# Side-chain choices in a nanobody against an N-acetyltransferase

The target, an N-acetyltransferase from Eubacteriales: MMKIETERLYIRHFVNEDASICFEGWGTDEHLGDFIMGYPMNMDQMNSFVNAMVKNTNAWVIVEKESGACIGYISFDIPYQELRIGEIGYVIGEKWHGKGYGTEAVKKMISEYLSKDRLYLIEAKCNIDNKPSLNLLEKVGFIKDGVLRKRRIDKNTGEYRDLVVYSITTNDK

The starting nanobody: QVQLQESGGGLVQAGGSLRLSCAVSGIDFSRSDMYWYRQAPGKQRELVAIINKFLVTYYADSAKGRFTISRDNTKNTVYLQMDNLKPEDTAVYYCNAERSGDQYWGQGTQVTVSS

Computed backbone of the complex, before any changes:
Amino acid sequence: MMKIETERLYIRHFVNEDASICFEGWGTDEHLGDFIMGYPMNMDQMNSFVNAMVKNTNAWVIVEKESGACIGYISFDIPYQELRIGEIGYVIGEKWHGKGYGTEAVKKMISEYLSKDRLYLIEAKCNIDNKPSLNLLEKVGFIKDGVLRKRRIDKNTGEYRDLVVYSITTNDK
Amino acid sequence: QVQLQESGGGLVQAGGSLRLSCAVSGIDFSRSDMYWYRQAPGKQRELVAIINKFLVTYYADSAKGRFTISRDNTKNTVYLQMDNLKPEDTAVYYCNAERSGDQYWGQGTQVTVSS
């Protein structure tokens, strides 16, 4: 199966055996629980997640070349193929933050998906409090479309949080 | 039009069990994350449980070990099995669906636990 490569990363489809490396690499990262549903993960939950992802041809494991470690994943949600509009989601494990890996991976996958044969527009929606993700999207070249007021409920405090919407089109790159 | 309809609430004695259901229409249920919240009189609405589109679950501390969230994507329905109920579980229970940043709420179902 073909791998997508960057300078430091392999980006490939999920296989059933990935549950253990995903769990070890990012599955119990406490900071992901602040902005991601169903956190923390245990191995049973991670097996369920990977099983779903193996069936998804728009889901990708991110592997760091030198260590072979799973540092995160990227997925695209494309509900209507004929519209050529999709939504990107991604996770980068905390121990890999601050090294440009997230930007490197997302930038590559945006390039792979923004084409005449795939997507015209990719959207991203991010909790306003998730500063690392907001910064990453802007570094990659996403344009802020707006703010959806009070779309998320913080699972720790019960308070409502705004959701920032970004997009990037084939004309923007 | 999106509709969420809870059912299964009622009056039960302490130590008893109830199973709540929430039937969902008008959205792509299989791509939606599902939540149960509750709100007791005079209190803030609080999260009880989550089951996301990948079947990963989360429970608030007050629910762990006693409540089980599940979903059936063929019936577009999410469930909350509540066992060993206590008077402090008395509340209106709300179903909530999230799809790509849009949230939808049911009208709620009353659960009353008597001692």

The site on the target includes a helical patch around Gln45 and Phe49, strand residues such as Asp77, Glu87, Lys125 and Arg152, and loops bearing Met37 and Lys155. Numbering is sequential along each chain, without an antibody scheme. All structures and outcomes here are computed predictions, untested by experiment. Each variant is compared with the parent sequence, meaning the best design so far.

## Contacts across the three CDR loops

Q: What does V56T/Y58D do in the binder's CDR2?

A: Predicted affinity decreases. In the parent sequence, Val56 rests against the target's Gly38 and Gln45, and Tyr58 against its Lys155. The variant cannot be placed reliably on the target. Both replacements add polarity where there was packing, but their effects cannot be separated.

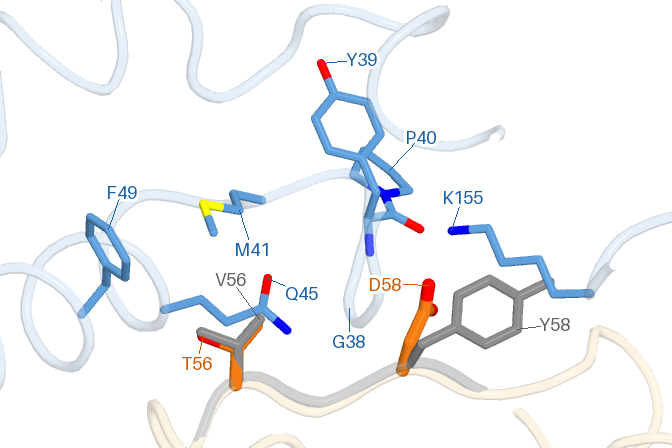
V56T/Y58D laid onto the earlier pose near the target's Gly38, Gln45 and Lys155, with old side chains gray, new ones orange and target residues blue. These views use one predicted model apiece and draw its polar contacts as dashes; some don't hold up in repeat predictions, and the text doesn't count them.

Q: How does G101R, in CDR3, compare?

A: Predicted affinity is essentially unchanged, and the parent sequence stays. Gly101 only grazes the target, whereas arginine packs against the target's Lys125 and Leu148. However, it brings two positive charges together, and hydrogen bonds from the binder's Ser100 and Gln103 disappear. Gains and losses may cancel.

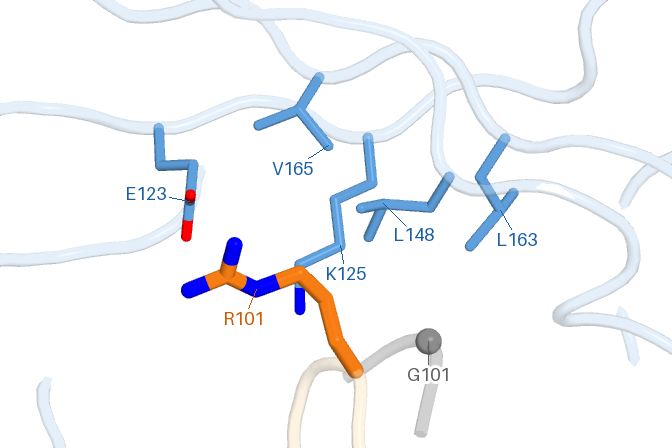
G101R with the target's Lys125, Leu148 and Leu163.

Q: What follows from E98L, also in CDR3?

A: This replacement is expected to hurt. The binder's Glu98 forms a salt bridge with the target's Arg152, which uncharged leucine cannot do. No dependable binding position emerges, suggesting that the charge pair helps anchor the loop.

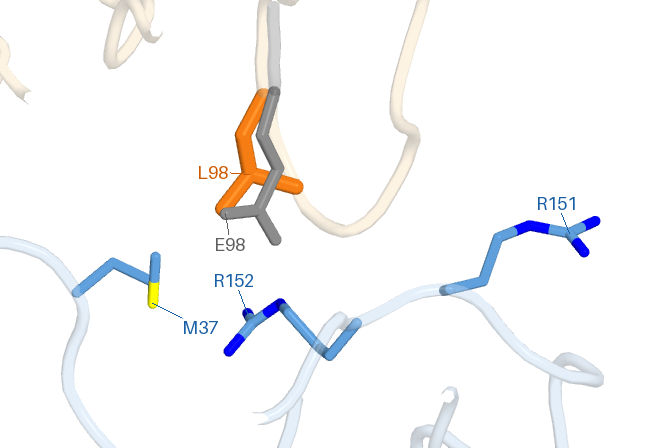
E98L beside the target's Met37, Arg151 and Arg152.

Q: What is the effect of Y35P, in CDR1?

A: The modelled interface improves, and Y35P enters the parent sequence. Tyr35 packs on the target's Met37, while proline makes no consistent contact. Instead, the binder's Asp33 now meets Met37, and its Asn52 hydrogen-bonds to the Met37 backbone. Removing the bulky ring may let these neighbours approach.

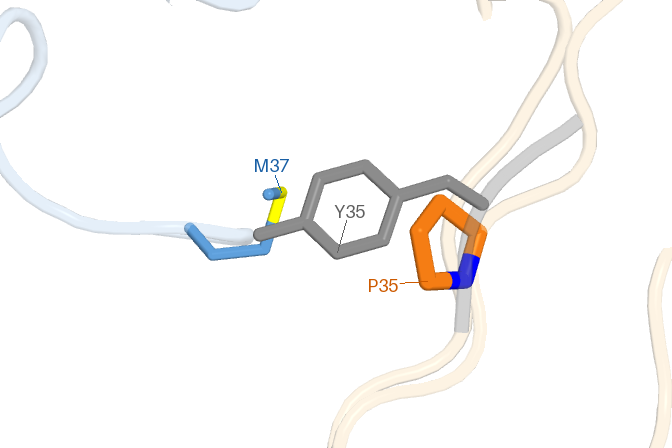
Y35P and the target's Met37.

## CDR3 charges and the helical patch

Q: How does CDR3 respond to R99Y/G101F?

A: The modelled interface deteriorates. The binder's Arg99 has a salt bridge with the target's Asp77, and Gly101 lightly brushes the target's Arg151, Arg152 and Leu163. With two aromatic rings in their place, the binding position becomes uncertain. Lost charge, added bulk or both could be responsible.

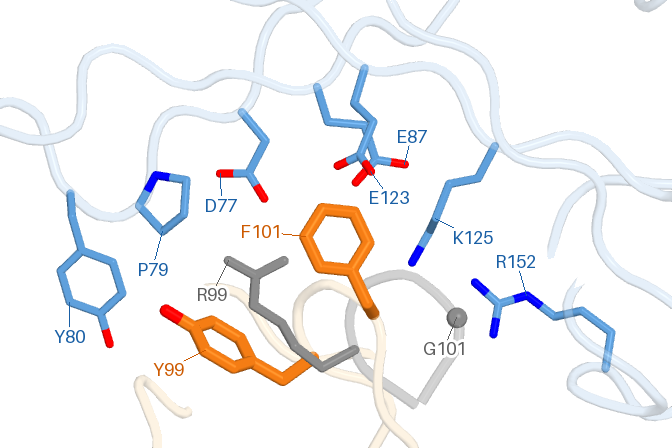
R99Y/G101F near the target's Asp77, Glu87, Lys125 and Arg152.

Q: And R99K on its own?

A: Predicted affinity decreases sharply. Lysine keeps the positive charge, yet the variant finds no reliable placement. The salt bridge to the target's Asp77 probably depends on arginine's longer reach and flat guanidinium group, which can donate paired hydrogen bonds to a carboxylate.

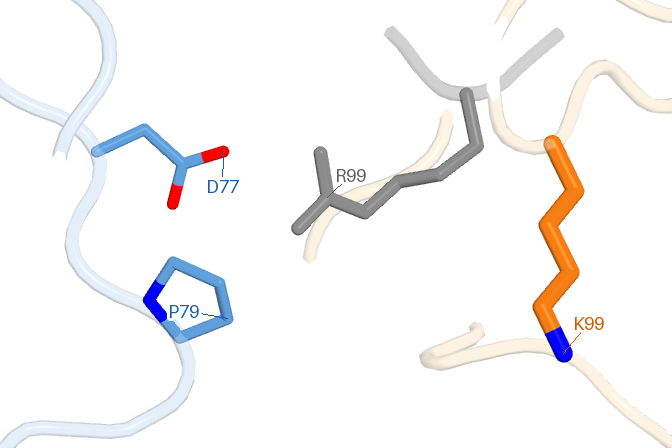
R99K laid onto the earlier pose beside the target's Asp77 and Pro79.

Q: What happens with I50L/V56A in CDR2?

A: The pair is expected to hurt. The binder's Ile50 lies against the target's Met37, and Val56 against its Pro40, Gln45 and Phe49. Leucine shifts the branch point and alanine removes two methyl groups, so either could loosen the fit. The variant's position is too uncertain to show which.

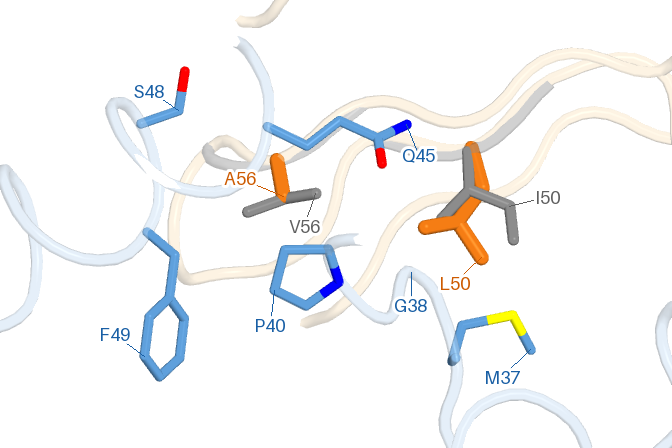
I50L/V56A laid onto the earlier pose near the target's Met37, Pro40, Gln45 and Phe49.

Q: How does F54Y/E98D, spanning CDR2 and CDR3, fare?

A: Predicted affinity increases, and both replacements are carried forward. Like phenylalanine, Tyr54 covers the target's Phe49, Ala52 and Met53. The shorter Asp98 gives up packing on the target's Arg152 but keeps the salt bridge. The binder's Pro35, Val56 and Gln103 gain packing on the target's Met37, Gly38 and Arg151, respectively. The fit seems closer, though neither replacement can be credited alone.

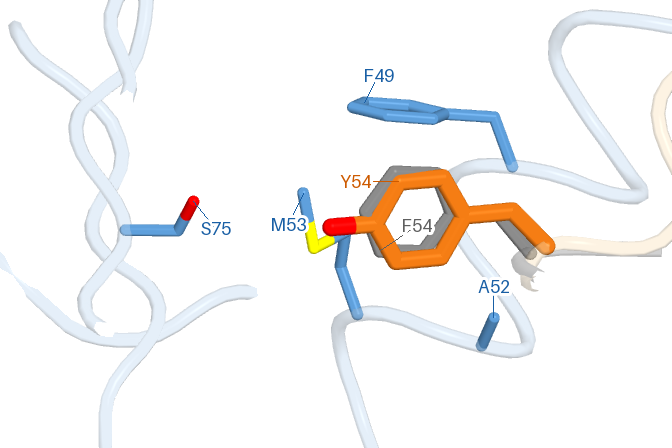
F54Y with the target's Phe49, Ala52 and Met53.

## CDR2 positions 56 to 58, with CDR3

Q: What does Y58L/S100K do?

A: The modelled interface deteriorates. Leu58 loses tyrosine's contact with the target's Lys155. In CDR3, Ser100 hydrogen-bonds to the target's Glu87 and Lys125; lysine keeps the backbone bond to Lys125 and trades the side-chain bonds for packing and a salt bridge with Glu87. The new charge pair apparently does not cover the combined losses.

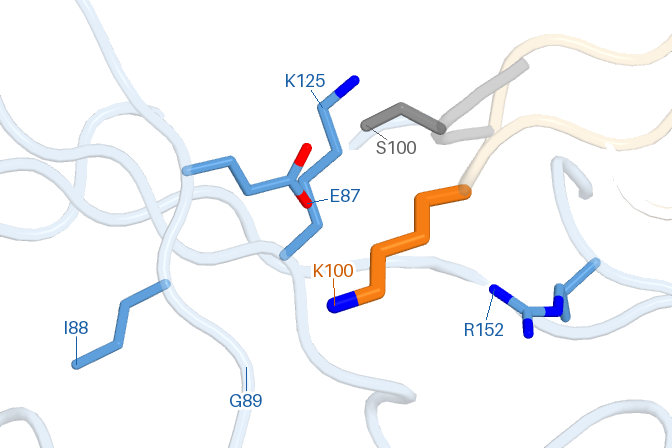
S100K near the target's Glu87, Lys125 and Arg152.

Q: What comes of V56L/G101F?

A: There is a large decrease in predicted affinity. The binder's Val56 nestles among the target's Gly38, Pro40, Gln45 and Phe49, while Gly101 makes a backbone hydrogen bond to the target's Arg151. Enlarging both leaves no trustworthy placement. Crowding or altered backbone geometry is plausible, but the cause is unresolved.

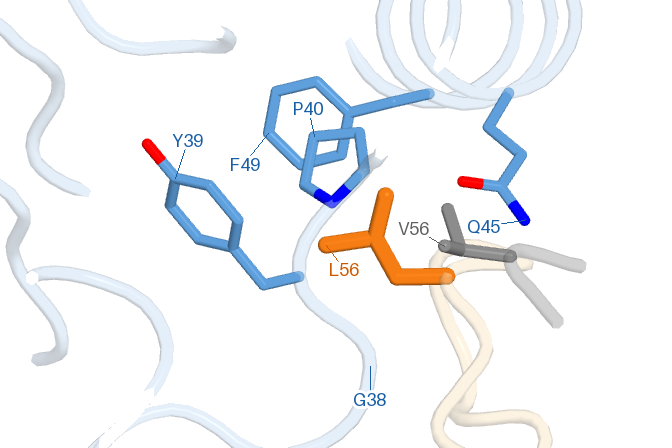
V56L among the target's Gly38, Pro40, Gln45 and Phe49.

Q: How does T57P/Y58F affect binding?

A: It is expected to hurt. Thr57 makes a backbone hydrogen bond to the target's Gln45, which is lost with proline, plausibly because proline has no amide hydrogen. Phe58 leaves the target's Lys155 and only skims its Gly38. The binder's Gln103 also loses packing and a hydrogen bond with the target's Arg151.

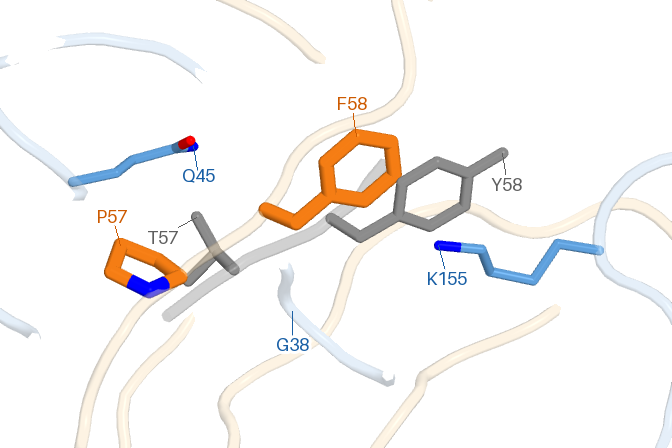
T57P/Y58F with the target's Gly38, Gln45 and Lys155.

Q: What about Y58R alone?

A: Predicted affinity decreases. Where tyrosine packs on the target's Lys155, arginine sets a like charge nearby, and repulsion may outweigh its new contact with the target's Gly38. The binder's Asp33 also slips off the target's Met37.

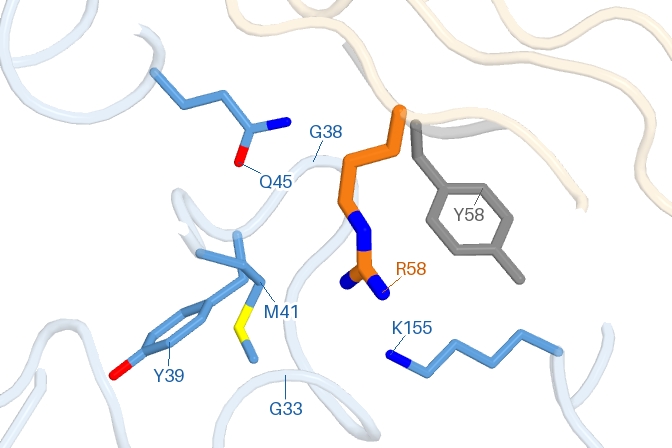
Y58R near the target's Gly38, Tyr39 and Lys155.

## The CDR loops against the target's strands and helices

Q: What is the outcome of D102V, in CDR3?

A: This replacement is expected to help, and it joins the parent sequence. Asp102 has no lasting target contact, whereas valine packs on the target's Arg151, perhaps along the nonpolar part of that side chain. The binder's Gly101 gains a backbone hydrogen bond to the target's Arg152, and Val56 reaches the target's Ser48. There are costs: the binder's Ser100 swaps hydrogen bonds to the target's Lys125 for packing, and Tyr58 leaves the target's Lys155.

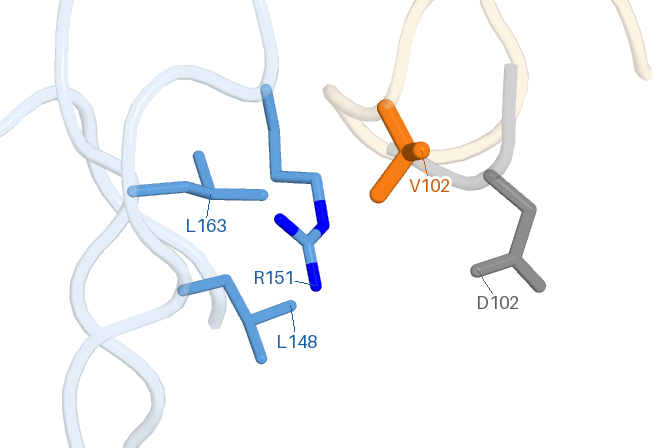
D102V beside the target's Leu148, Arg151 and Leu163.

Q: How does R31T/Y58L, in CDR1 and CDR2, turn out?

A: The modelled interface deteriorates markedly. The binder's Arg31 forms a salt bridge with the target's Asp77 and packs on its Pro79; short, neutral threonine scarcely reaches Asp77. Position 58 makes only glancing contacts before and after. The binder's Val56 and Val102 also lose their recent gains. The missing salt bridge is the likeliest cause, though it is not tested alone.

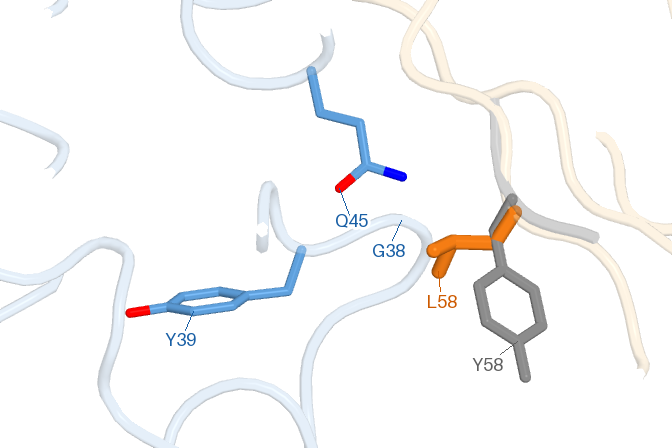
Y58L near the target's Gly38, Tyr39 and Gln45.

Q: What does V56I do in CDR2?

A: Predicted affinity decreases steeply. Valine contacts the target's Gly38, Gln45, Ser48 and Phe49, and isoleucine retains only Gln45 and Phe49. These losses hardly explain so large an effect, but the space may be too snug for an extra carbon.

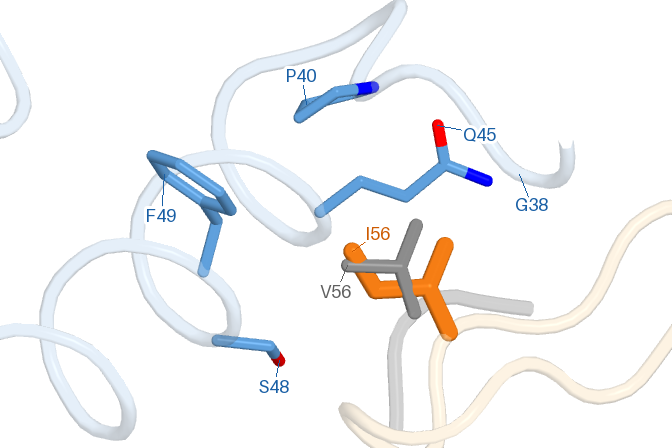
V56I among the target's Gly38, Gln45, Ser48 and Phe49.

Q: What results from N52Q/S100Y, in CDR2 and CDR3?

A: The pair is expected to hurt badly. The binder's Asn52 hydrogen-bonds to the target backbone at Met37 and Gly38; the longer glutamine keeps only the Gly38 bond. Tyr100 gives up serine's hydrogen bond to the target's Glu87 and bonds to its Asp77, packing on both. The binder's Arg99 loses its salt bridge to Asp77, possibly displaced by the ring. Packing by the binder's Asp33 and Val56 also diminishes, although Val102 gains the target's Lys125.

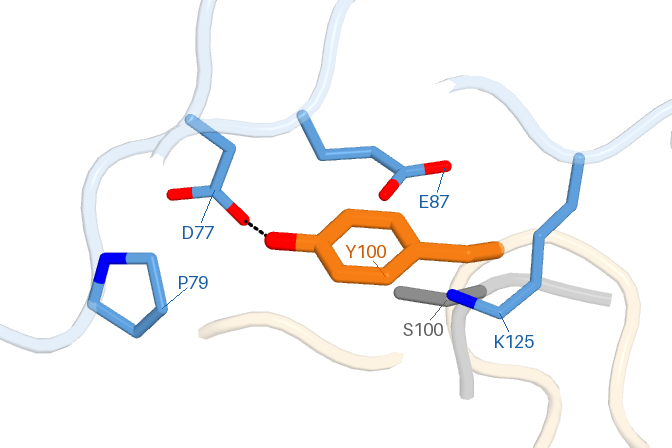
S100Y with the target's Asp77, Glu87 and Lys125.

Q: How does T57L/Y58W compare in CDR2?

A: The modelled interface improves, and both replacements are kept. Leu57 preserves the backbone hydrogen bond to the target's Gln45, and Trp58, like the tyrosine, just brushes that residue. The only new contact is between the binder's Ile50 and the target's Gly38, so the contacts explain little of the gain.

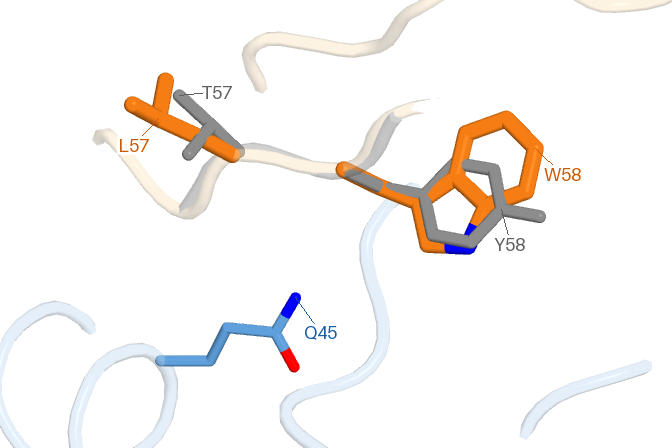
T57L/Y58W beside the target's Gln45.

## The whole interface

The best design combines Y35P/F54Y/T57L/Y58W/E98D/D102V. Its predicted affinity is far above that of the start, and its interface is modelled with confidence.

Its sequence: QVQLQESGGGLVQAGGSLRLSCAVSGIDFSRSDMPWYRQAPGKQRELVAIINKYLVLWYADSAKGRFTISRDNTKNTVYLQMDNLKPEDTAVYYCNADRSGVQYWGQGTQVTVSS

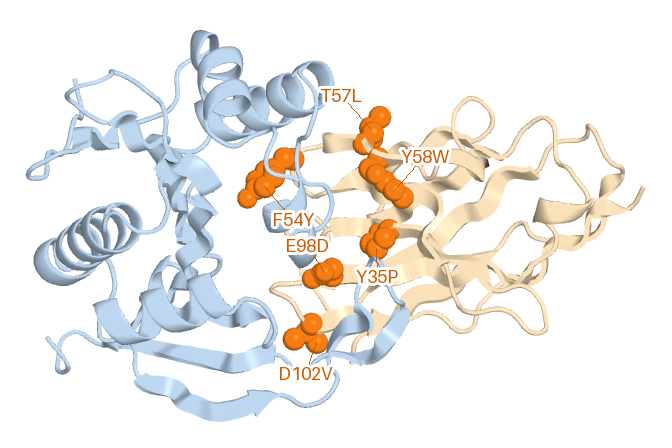
The final complex, with the target pale blue, the binder pale orange and side chains that differ from the start as orange spheres.

## What this target wants from a binder

The predictions favor arginines at binder positions 31 and 99 facing the target's Asp77, and an acidic residue at 98 facing its Arg152. They also favor a small hydrogen-bonding serine at 100 beside the target's Glu87, and valine at 102 against its Arg151.

On the target's helical patch, the preferred binder has an aromatic ring at 54, valine at 56 and a backbone at 57 able to bond to Gln45. Around the target's Met37 and Gly38, proline at binder position 35 is favored, alongside Asp33, Ile50 and Asn52. The framework's Tyr37, Leu47 and Trp105 pack on the target's Ile153 and Lys155, but are never varied.

The clearest replacements to avoid, each unfavorable alone in the predictions, are isoleucine at 56, arginine at 58, leucine at 98 and lysine at 99. Proline at 57, larger residues at 100 and phenylalanine at 101 are suspect, though tested only in pairs. Even a replacement that keeps the charge or adds a single carbon can sharply decrease predicted affinity here.